Editing a minibinder against a response regulator

The target is a response regulator from Candidatus Azambacteria, possibly a single domain of it.

Target sequence: MDKKTILIIEDEQYHRQVLEKILVQNNFFAVSAPDGYEGLKKIFELKPDLIILDILLPGLSGFAVLEKLRAAEETKKLKVVILSNLGDDYDVKKGMALGIEYYFVKANWTPQQIVDKIKEILK

Starting binder sequence: EEEEEEESEEEEEILEEIEEVLKEIKYKLYQILKIVQKLAKQNPNSEYLEIIIKILQKAIKIIFTLELAVALLKN

The predicted pose of the binder on its target:
């Protein structure tokens, strides 16, 4: 069975660590990046099966990362989910217009529910 | 062996209680964030409201990180 590779772009160290461990426990390869610039580098290197993207990144924002992905032929079809504290209509619509698979608002989702949705997306 | 199983069941019950409390805290923080965001739209030049929003966003991330960590302990 081919394991899917998931890239996490998240600036908080412990958040990255626990996300990686949960994904590994659920039979994924997990790699992470601490900011949008390193995230872009790893996207082009790895072409992951899914990107878990935090919108609130220092420096290059999550939407800016997503826009760069969609502008490049090599990466424009990569699957992305957003994890965000914010879920107002504007942000959700912006993410959907940029072709994300799903927009998670952290307040509404447990970790297991997120993993289950990711498994569904990568089926 | 019986004692180990009883301790394991008690641990899972404790972890589930922690998860429920964390879920409640996360929801309340989100409610506060939405209220403060509404107030910030009414007061677009308030530096203090923007600082409060950033603190609330960090707090929600910490709680979600705790939820993730508790999920790891249950496995």
């Amino acid at each position: 069975m081919d394991k899917k590779t998931i890239l996490i772009i998240e600036d908080e160290q412990y958040h990255r660590q626990v996300l990686e461990k949960i994904l590994v426990q659920n039979n994924f390869f997990a790699v992470s990046a601490p900011d949008g610039y390193e995230g872009l580098k790893k996207i082009f290197e790895l072409k992951p099966d899914l990107i878990i993207l935090d919108i609130l990144l220092p420096g290059l924002s999550g939407f800016a990362v997503l826009e760069k992905l969609r502008a490049a032929e090599e990466t424009k079809k990569l699957k992305v989910v957003i994890l965000s504290n914010l879920g107002d209509d504007y942000d959700v619509k912006k993410g959907m217009a940029l072709g994300i698979e799903y927009y998670f608002v952290k307040a509404n989702w447990t970790p297991q529910q997120i993993v289950d949705k990711i498994k569904e997306i990568l089926k | 062996e019986e004692e180990e199983e009883e301790e394991s069941e008690e641990e899972e019950e404790i972890l589930e209680e922690i998860e429920e409390v964390l879920k409640e805290i996360k929801y309340k923080l989100y409610q506060i964030l939405k209220i403060v965001q509404k107030l910030a739209k009414q007061n677009p030049n308030s530096e203090y409201l923007e600082i409060i929003i950033k603190i609330l966003q960090k707090a929600i991330k910490i709680i979600f990180t705790l939820e993730l960590a508790v999920a790891l302990l249950k496995n």

All structures and binding outcomes here are computed predictions, and none has been measured in an experiment.

Trial 1. The starting binder has no reliable placement on the target, so its contacts are unknown. What follows from changing its lysine 34 to glutamine, glutamine 57 to isoleucine, threonine 65 to serine and glutamate 67 to proline?

Prediction: The design ranks lower and remains unplaced. Proline may disrupt the binder's second helix, though its effect is not isolated.

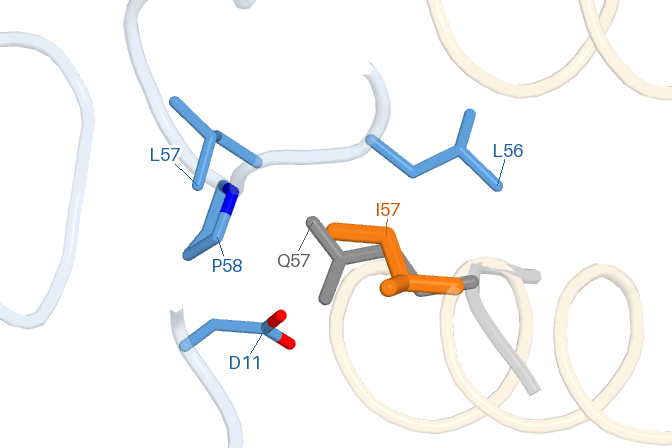
Glutamine 57 to isoleucine, with the old binder overlaid on the new pose, the old side chain gray, the new orange, and target Asp11, Leu56, Leu57 and Pro58 blue. Only one of the repeated predictions is pictured each time, with dashes for its possible hydrogen bonds; the text follows the consensus of the predictions, so the two can differ.

Trial 2. How does the starting binder respond to changing glutamate 24 to lysine, glutamine 57 to leucine and phenylalanine 64 to tryptophan?

Prediction: Its rank hardly moves, and there are no dependable contacts to interpret. The start remains the running best.

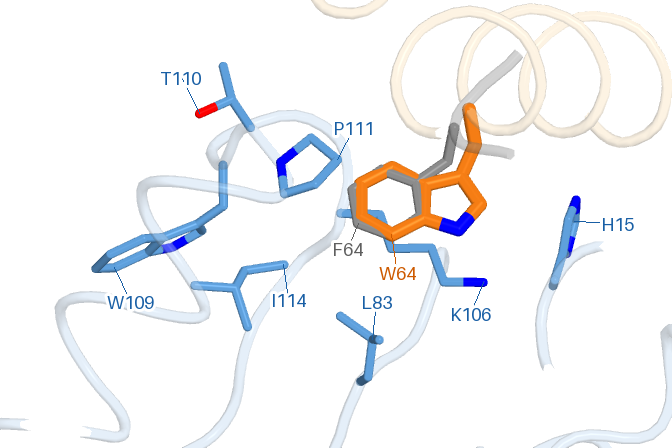
Phenylalanine 64 to tryptophan, near target His15, Leu83, Lys106, Pro111 and Ile114.

Trial 3. What if phenylalanine 64 to tryptophan comes with lysine 26 to alanine and threonine 65 to glycine?

Prediction: By the model, this design is less likely to bind, and its placement stays uncertain. Glycine may loosen the second helix, but no single edit can be blamed.

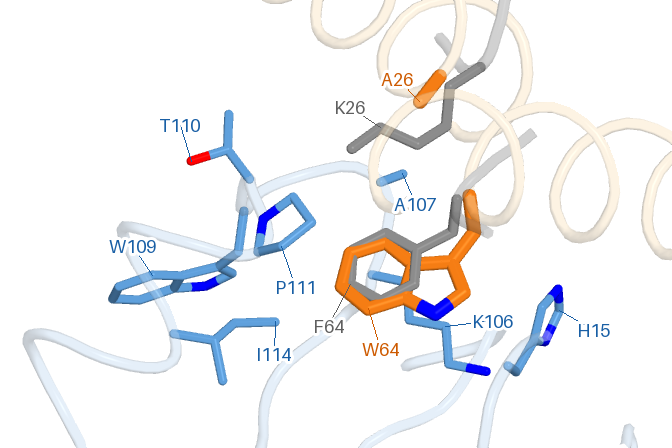
Phenylalanine 64 to tryptophan and lysine 26 to alanine, near target His15, Lys106, Ala107 and Pro111.

Trial 4. What comes of changing phenylalanine 64 to glutamine and leucine 68 to asparagine, a turn apart on the second helix?

Prediction: The pair is predicted to be harmful. No contacts can be trusted, but two polar replacements plausibly erode a hydrophobic face useful for docking.

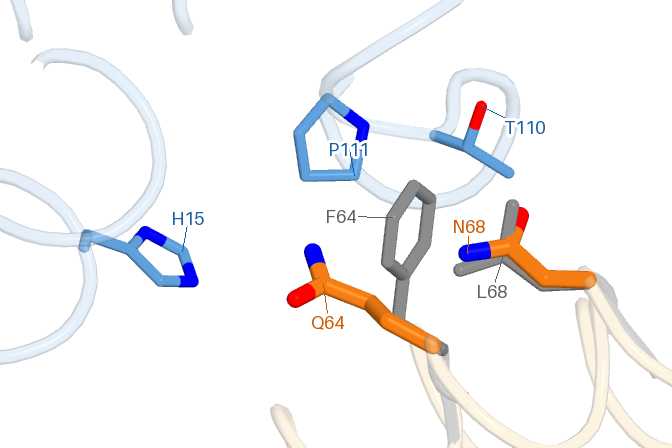
Leucine 68 to asparagine and phenylalanine 64 to glutamine, with the old binder overlaid on the new pose, near target His15, Thr110 and Pro111.

Trial 5. Does changing isoleucine 35 to alanine, in the starting binder's first helix, matter?

Prediction: The rank is about the same, and the edit is dropped. Ala35 makes no consistent contact with the target, which may explain why.

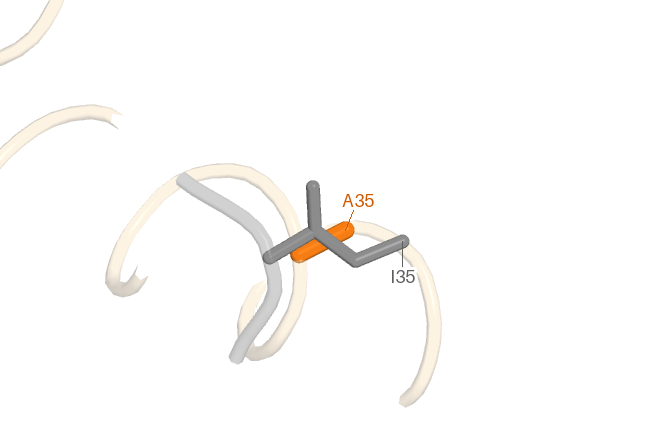
Isoleucine 35 to alanine, with no target residue near enough to draw.

Trial 6. What does alanine 69 to leucine do in the second helix of the still unplaced binder?

Prediction: The edit is predicted to be harmless, but brings no gain and is not kept. Leu69 rests against target Val18, apparently too small an addition to matter.

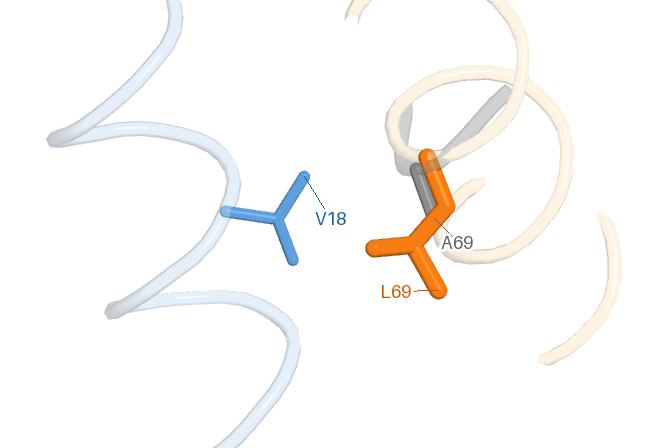
Alanine 69 to leucine, near target Val18.

Trial 7. On the same helix, what is the effect of isoleucine 60 to methionine?

Prediction: The modelled interaction gets stronger, making this the running best. Met60 lies against Asn85 in a target loop, where a flexible, unbranched chain may fit more easily than isoleucine.

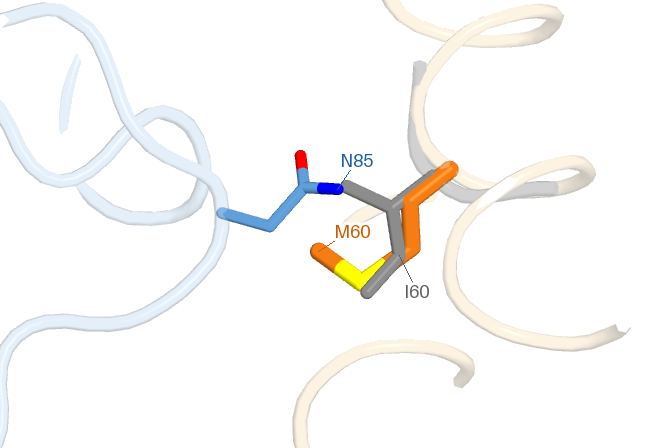
Isoleucine 60 to methionine, near target Asn85.

Trial 8. Binder Lys26 touches target Lys106 and Ala107 and hydrogen bonds to the target backbone at Lys106 and Trp109, while binder Glu67 meets target Pro111. What follows from lysine 26 to alanine with glutamate 67 to lysine?

Prediction: The modelled interface deteriorates, and the binder loses its reliable placement. Removing the backbone hydrogen bonds may contribute, but this cannot be separated from the charge reversal at position 67.

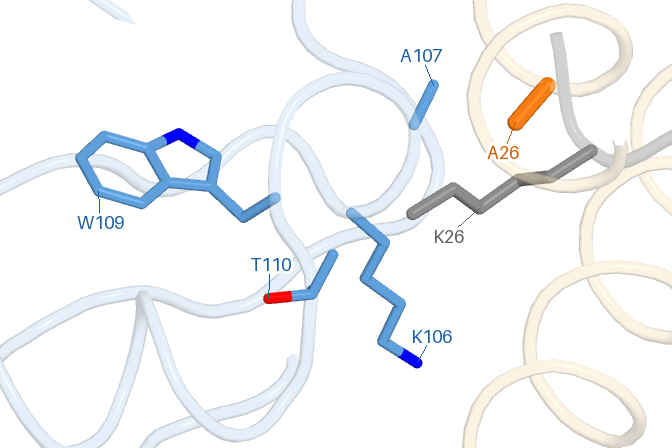
Lysine 26 to alanine, near target Lys106, Ala107, Trp109 and Thr110.

Trial 9. The binder's terminal Asn75 only grazes target Gln25. How does asparagine 75 to glutamine fare?

Prediction: It ranks level with the running best and is set aside. The longer amide makes fuller contact with target Gln25, seemingly to little effect.

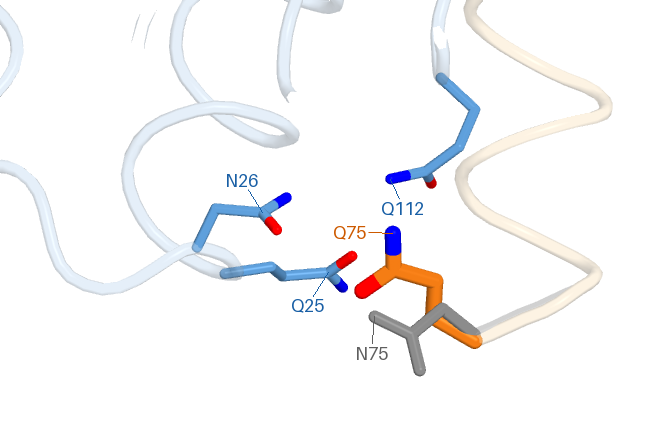
Asparagine 75 to glutamine, near target Gln25, Asn26 and Gln112.

Trial 10. Binder Lys26 still bonds to the target backbone, and binder Glu67 touches target Pro111. Binder Phe64 sits among target His15, Lys106, Pro111 and Ile114. What happens with lysine 26 to alanine, phenylalanine 64 to tryptophan and glutamate 67 to methionine?

Prediction: The modelled interface improves, and all three edits are carried forward. Trp64 keeps the old ring's partners and also reaches target Leu83. Met67 covers target Thr110 and Pro111, while Ala26 retains only target Ala107.

Elsewhere, binder Glu19 meets target Thr110, and binder Lys23 and Tyr30 gain hydrogen bonds to target Gln113 and the backbone of target Gly87, respectively. Binder Gln37 loosens from target Leu86, the backbone of binder Gln57 loses its bond to target Asn85, and binder Lys61 loses a salt bridge to target Glu10.

Fuller hydrophobic packing probably outweighs the lost polar bonds. Tryptophan alone cannot take the credit, and the earlier combinations containing it brought no gain.

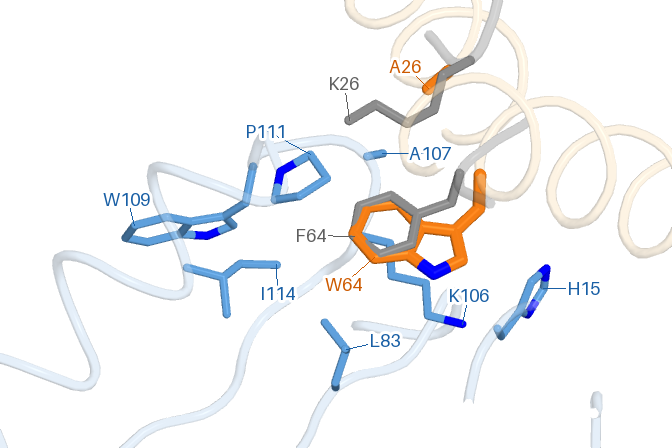
Phenylalanine 64 to tryptophan and lysine 26 to alanine, near target His15, Leu83, Lys106, Ala107 and Pro111.

Trial 11. Binder Tyr27 brushes target Ala107 and Asn108, and binder Tyr30 lies over target Gly87, Val105 and Ala107, bonding to the glycine's backbone. Binder Lys61 forms a salt bridge with target Glu12, and binder Asn75 hydrogen bonds to target Gln25. What comes of tyrosine 27 to leucine, tyrosine 30 to phenylalanine, lysine 61 to glutamate and asparagine 75 to tyrosine?

Prediction: The modelled interaction is about as strong as before, so the running best stands. Leu27 contacts target Ala107, and Phe30 keeps the ring contacts without the hydrogen bond. Glu61 pairs with target Lys106 and bonds to target Asn85, but approaches the like charge of target Asp54. Tyr75 leans on target Ile22 and Gln25 and bonds to target Asn26 and Gln112, while binder Thr65 reaches target His15. Gains and losses may cancel.

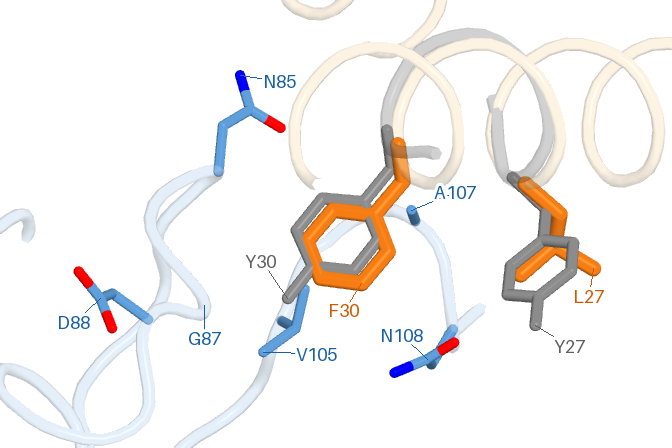
Tyrosine 30 to phenylalanine and tyrosine 27 to leucine, near target Gly87, Val105, Ala107 and Asn108.

Trial 12. Binder Leu33 skims target Leu86, and binder Met60 meets target Asn85. Binder Leu68 nestles among target His15, Val18, Leu19 and Pro111, and binder Leu72 touches target Val18 and Lys21. What follows from leucine 33 to alanine, methionine 60 to arginine, leucine 68 to isoleucine and leucine 72 to methionine?

Prediction: The design ranks far lower and can no longer be placed with confidence. Disturbed hydrophobic packing is a likely cause, though any of the four edits could contribute.

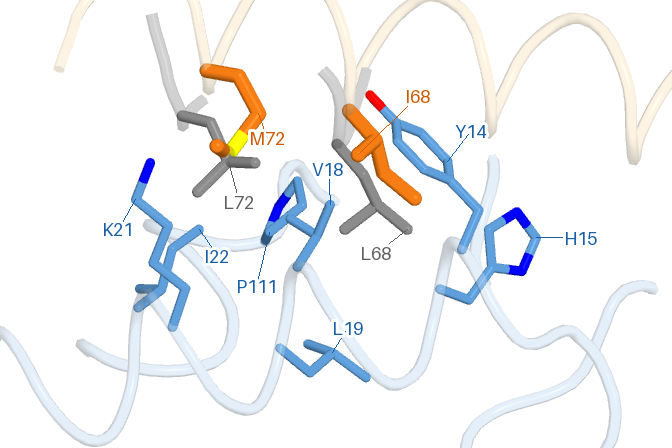
Leucine 68 to isoleucine and leucine 72 to methionine, near target His15, Val18, Leu19, Lys21 and Pro111.

Trial 13. With binder Leu68 in that same cluster, what does leucine 68 to valine do alone?

Prediction: The modelled interaction gets much weaker, and the placement becomes unreliable. Valine is also hydrophobic, so shape probably matters. It is shorter, branches next to the backbone and suits helices less well, and it may fail to fill the space between target Leu19 and Pro111.

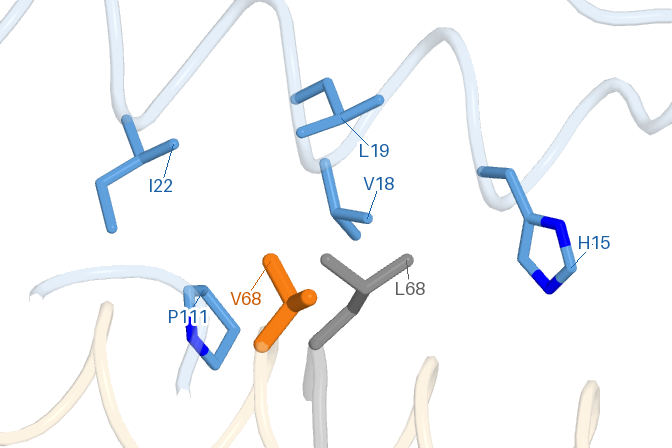
Leucine 68 to valine, near target His15, Val18, Leu19, Ile22 and Pro111.

Trial 14. On the binder's first helix, Tyr27 grazes target Ala107 and Asn108, and Tyr30 covers target Gly87, Val105 and Ala107. Binder Lys34 has no regular partner, and binder Gln37 just reaches target Leu86. What results from tyrosine 27 to lysine, tyrosine 30 to phenylalanine, lysine 34 to asparagine and glutamine 37 to arginine?

Prediction: The design is more likely to bind, by the model, and becomes the running best. Arg37 lies along target Leu86 and forms salt bridges with target Asp88 and Asp91. Lys27 keeps the same faint contacts, Phe30 keeps its packing but loses the hydrogen bond, and Asn34 brushes target Asp88. Binder Asn75 largely lets go of target Gln25. Arginine's match to the acidic patch is a plausible reason for the gain, though it is not tested alone.

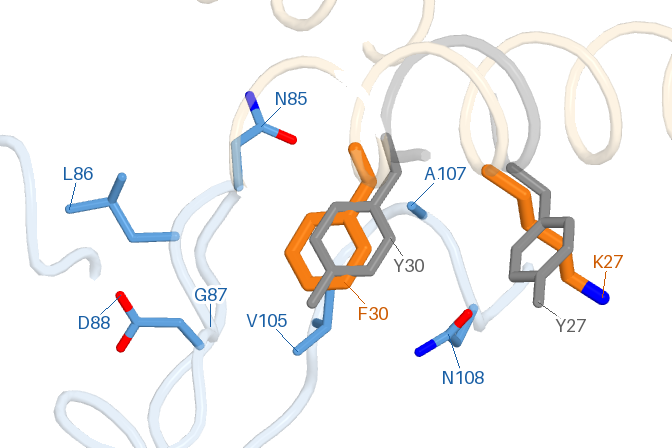
Tyrosine 30 to phenylalanine and tyrosine 27 to lysine, near target Gly87, Asp88, Val105, Ala107 and Asn108.

Trial 15. Binder Phe30 rests on target Gly87, Val105 and Ala107, and binder Leu68 on target His15, Val18, Leu19 and Pro111. How do phenylalanine 30 to serine and leucine 68 to isoleucine fare?

Prediction: The pair is predicted to be very harmful, leaving no dependable placement. Serine removes the ring, and isoleucine branches next to the backbone as valine does, so either or both could be responsible.

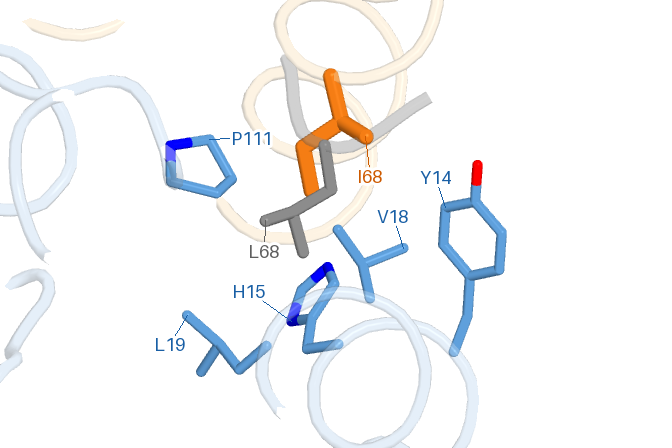
Leucine 68 to isoleucine, near target Tyr14, His15, Val18, Leu19 and Pro111.

Trial 16. Binder Gln57 contacts target Leu56, and binder Asn75 lightly touches target Gln25. What comes of glutamine 57 to leucine with asparagine 75 to glutamine?

Prediction: The design ranks higher, and both edits join the running best. Leu57 sits against target Leu56, and Gln75 against target Gln25. Pairing two leucines may bury more nonpolar surface, but both edits appeared in earlier neutral trials, so the benefit may depend on context.

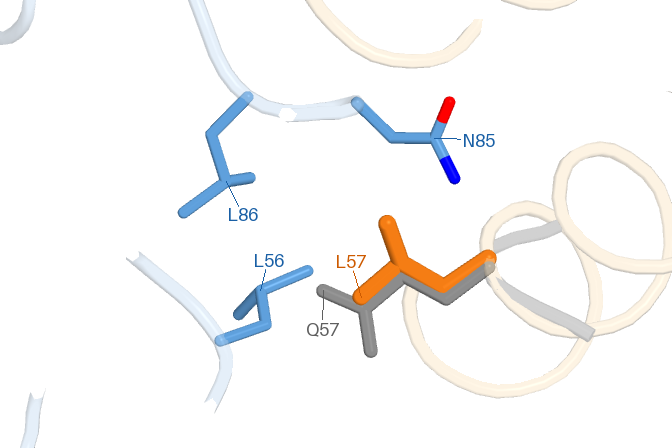
Glutamine 57 to leucine, near target Leu56, Asn85 and Leu86.

Trial 17. Binder Lys58 has no lasting target contact, binder Met60 meets target Asn85, and binder Met67 covers target Thr110 and Pro111. What follows from lysine 58 to alanine, methionine 60 to leucine and methionine 67 to lysine?

Prediction: The rank is essentially unchanged, and the edits are not kept. Ala58 has no regular partner either, and Leu60 still meets target Asn85. Lys67 hydrogen bonds to the target backbone at Lys106, Ala107 and Trp109, perhaps making up for the lost packing.

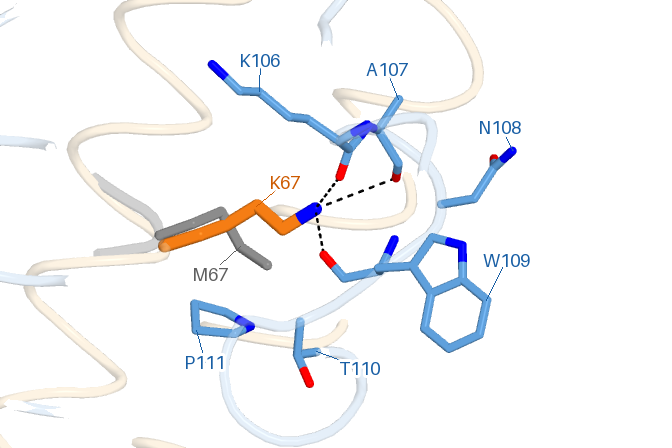
Methionine 67 to lysine, near target Lys106, Ala107, Trp109, Thr110 and Pro111.

The best design overall comes from trial 16 and includes the edits of trials 7, 10 and 14. It ranks far higher than the start, and its interface is predicted with confidence.

Final binder sequence: EEEEEEESEEEEEILEEIEEVLKEIAKKLFQILNIVRKLAKQNPNSEYLEIIIKILLKAMKIIWTLMLAVALLKQ

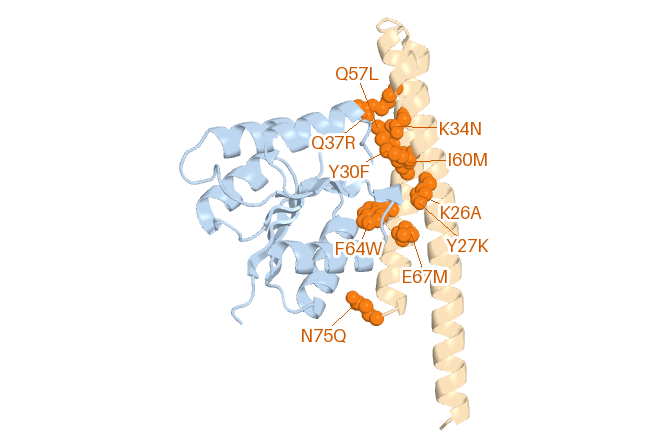
The whole final complex, with the target pale blue, the binder pale orange and side chains that differ from the start as orange spheres.

The predictions favor a largely hydrophobic face on the binder's second helix. The clearest preference is for leucine at position 68, against target His15, Val18, Leu19 and Pro111. Methionine at 60, beside target Asn85, helps as a single edit, and leucine there appears tolerated. Combined edits support tryptophan at 64 reaching target Leu83, leucine at 57 beside target Leu56, and glutamine at 75 beside target Gln25. Position 67 can offer either methionine for packing or lysine for bonds to the target backbone.

On the first helix, again from combined edits, the predictions favor an aromatic ring at 30 over target Gly87, Val105 and Ala107, and arginine at 37 facing target Asp88 and Asp91. They argue most directly against valine at 68. Isoleucine or asparagine there, serine at 30, arginine at 60, glutamine at 64, and glycine or proline within the second helix also merit caution, since each appears only in combinations that rank lower.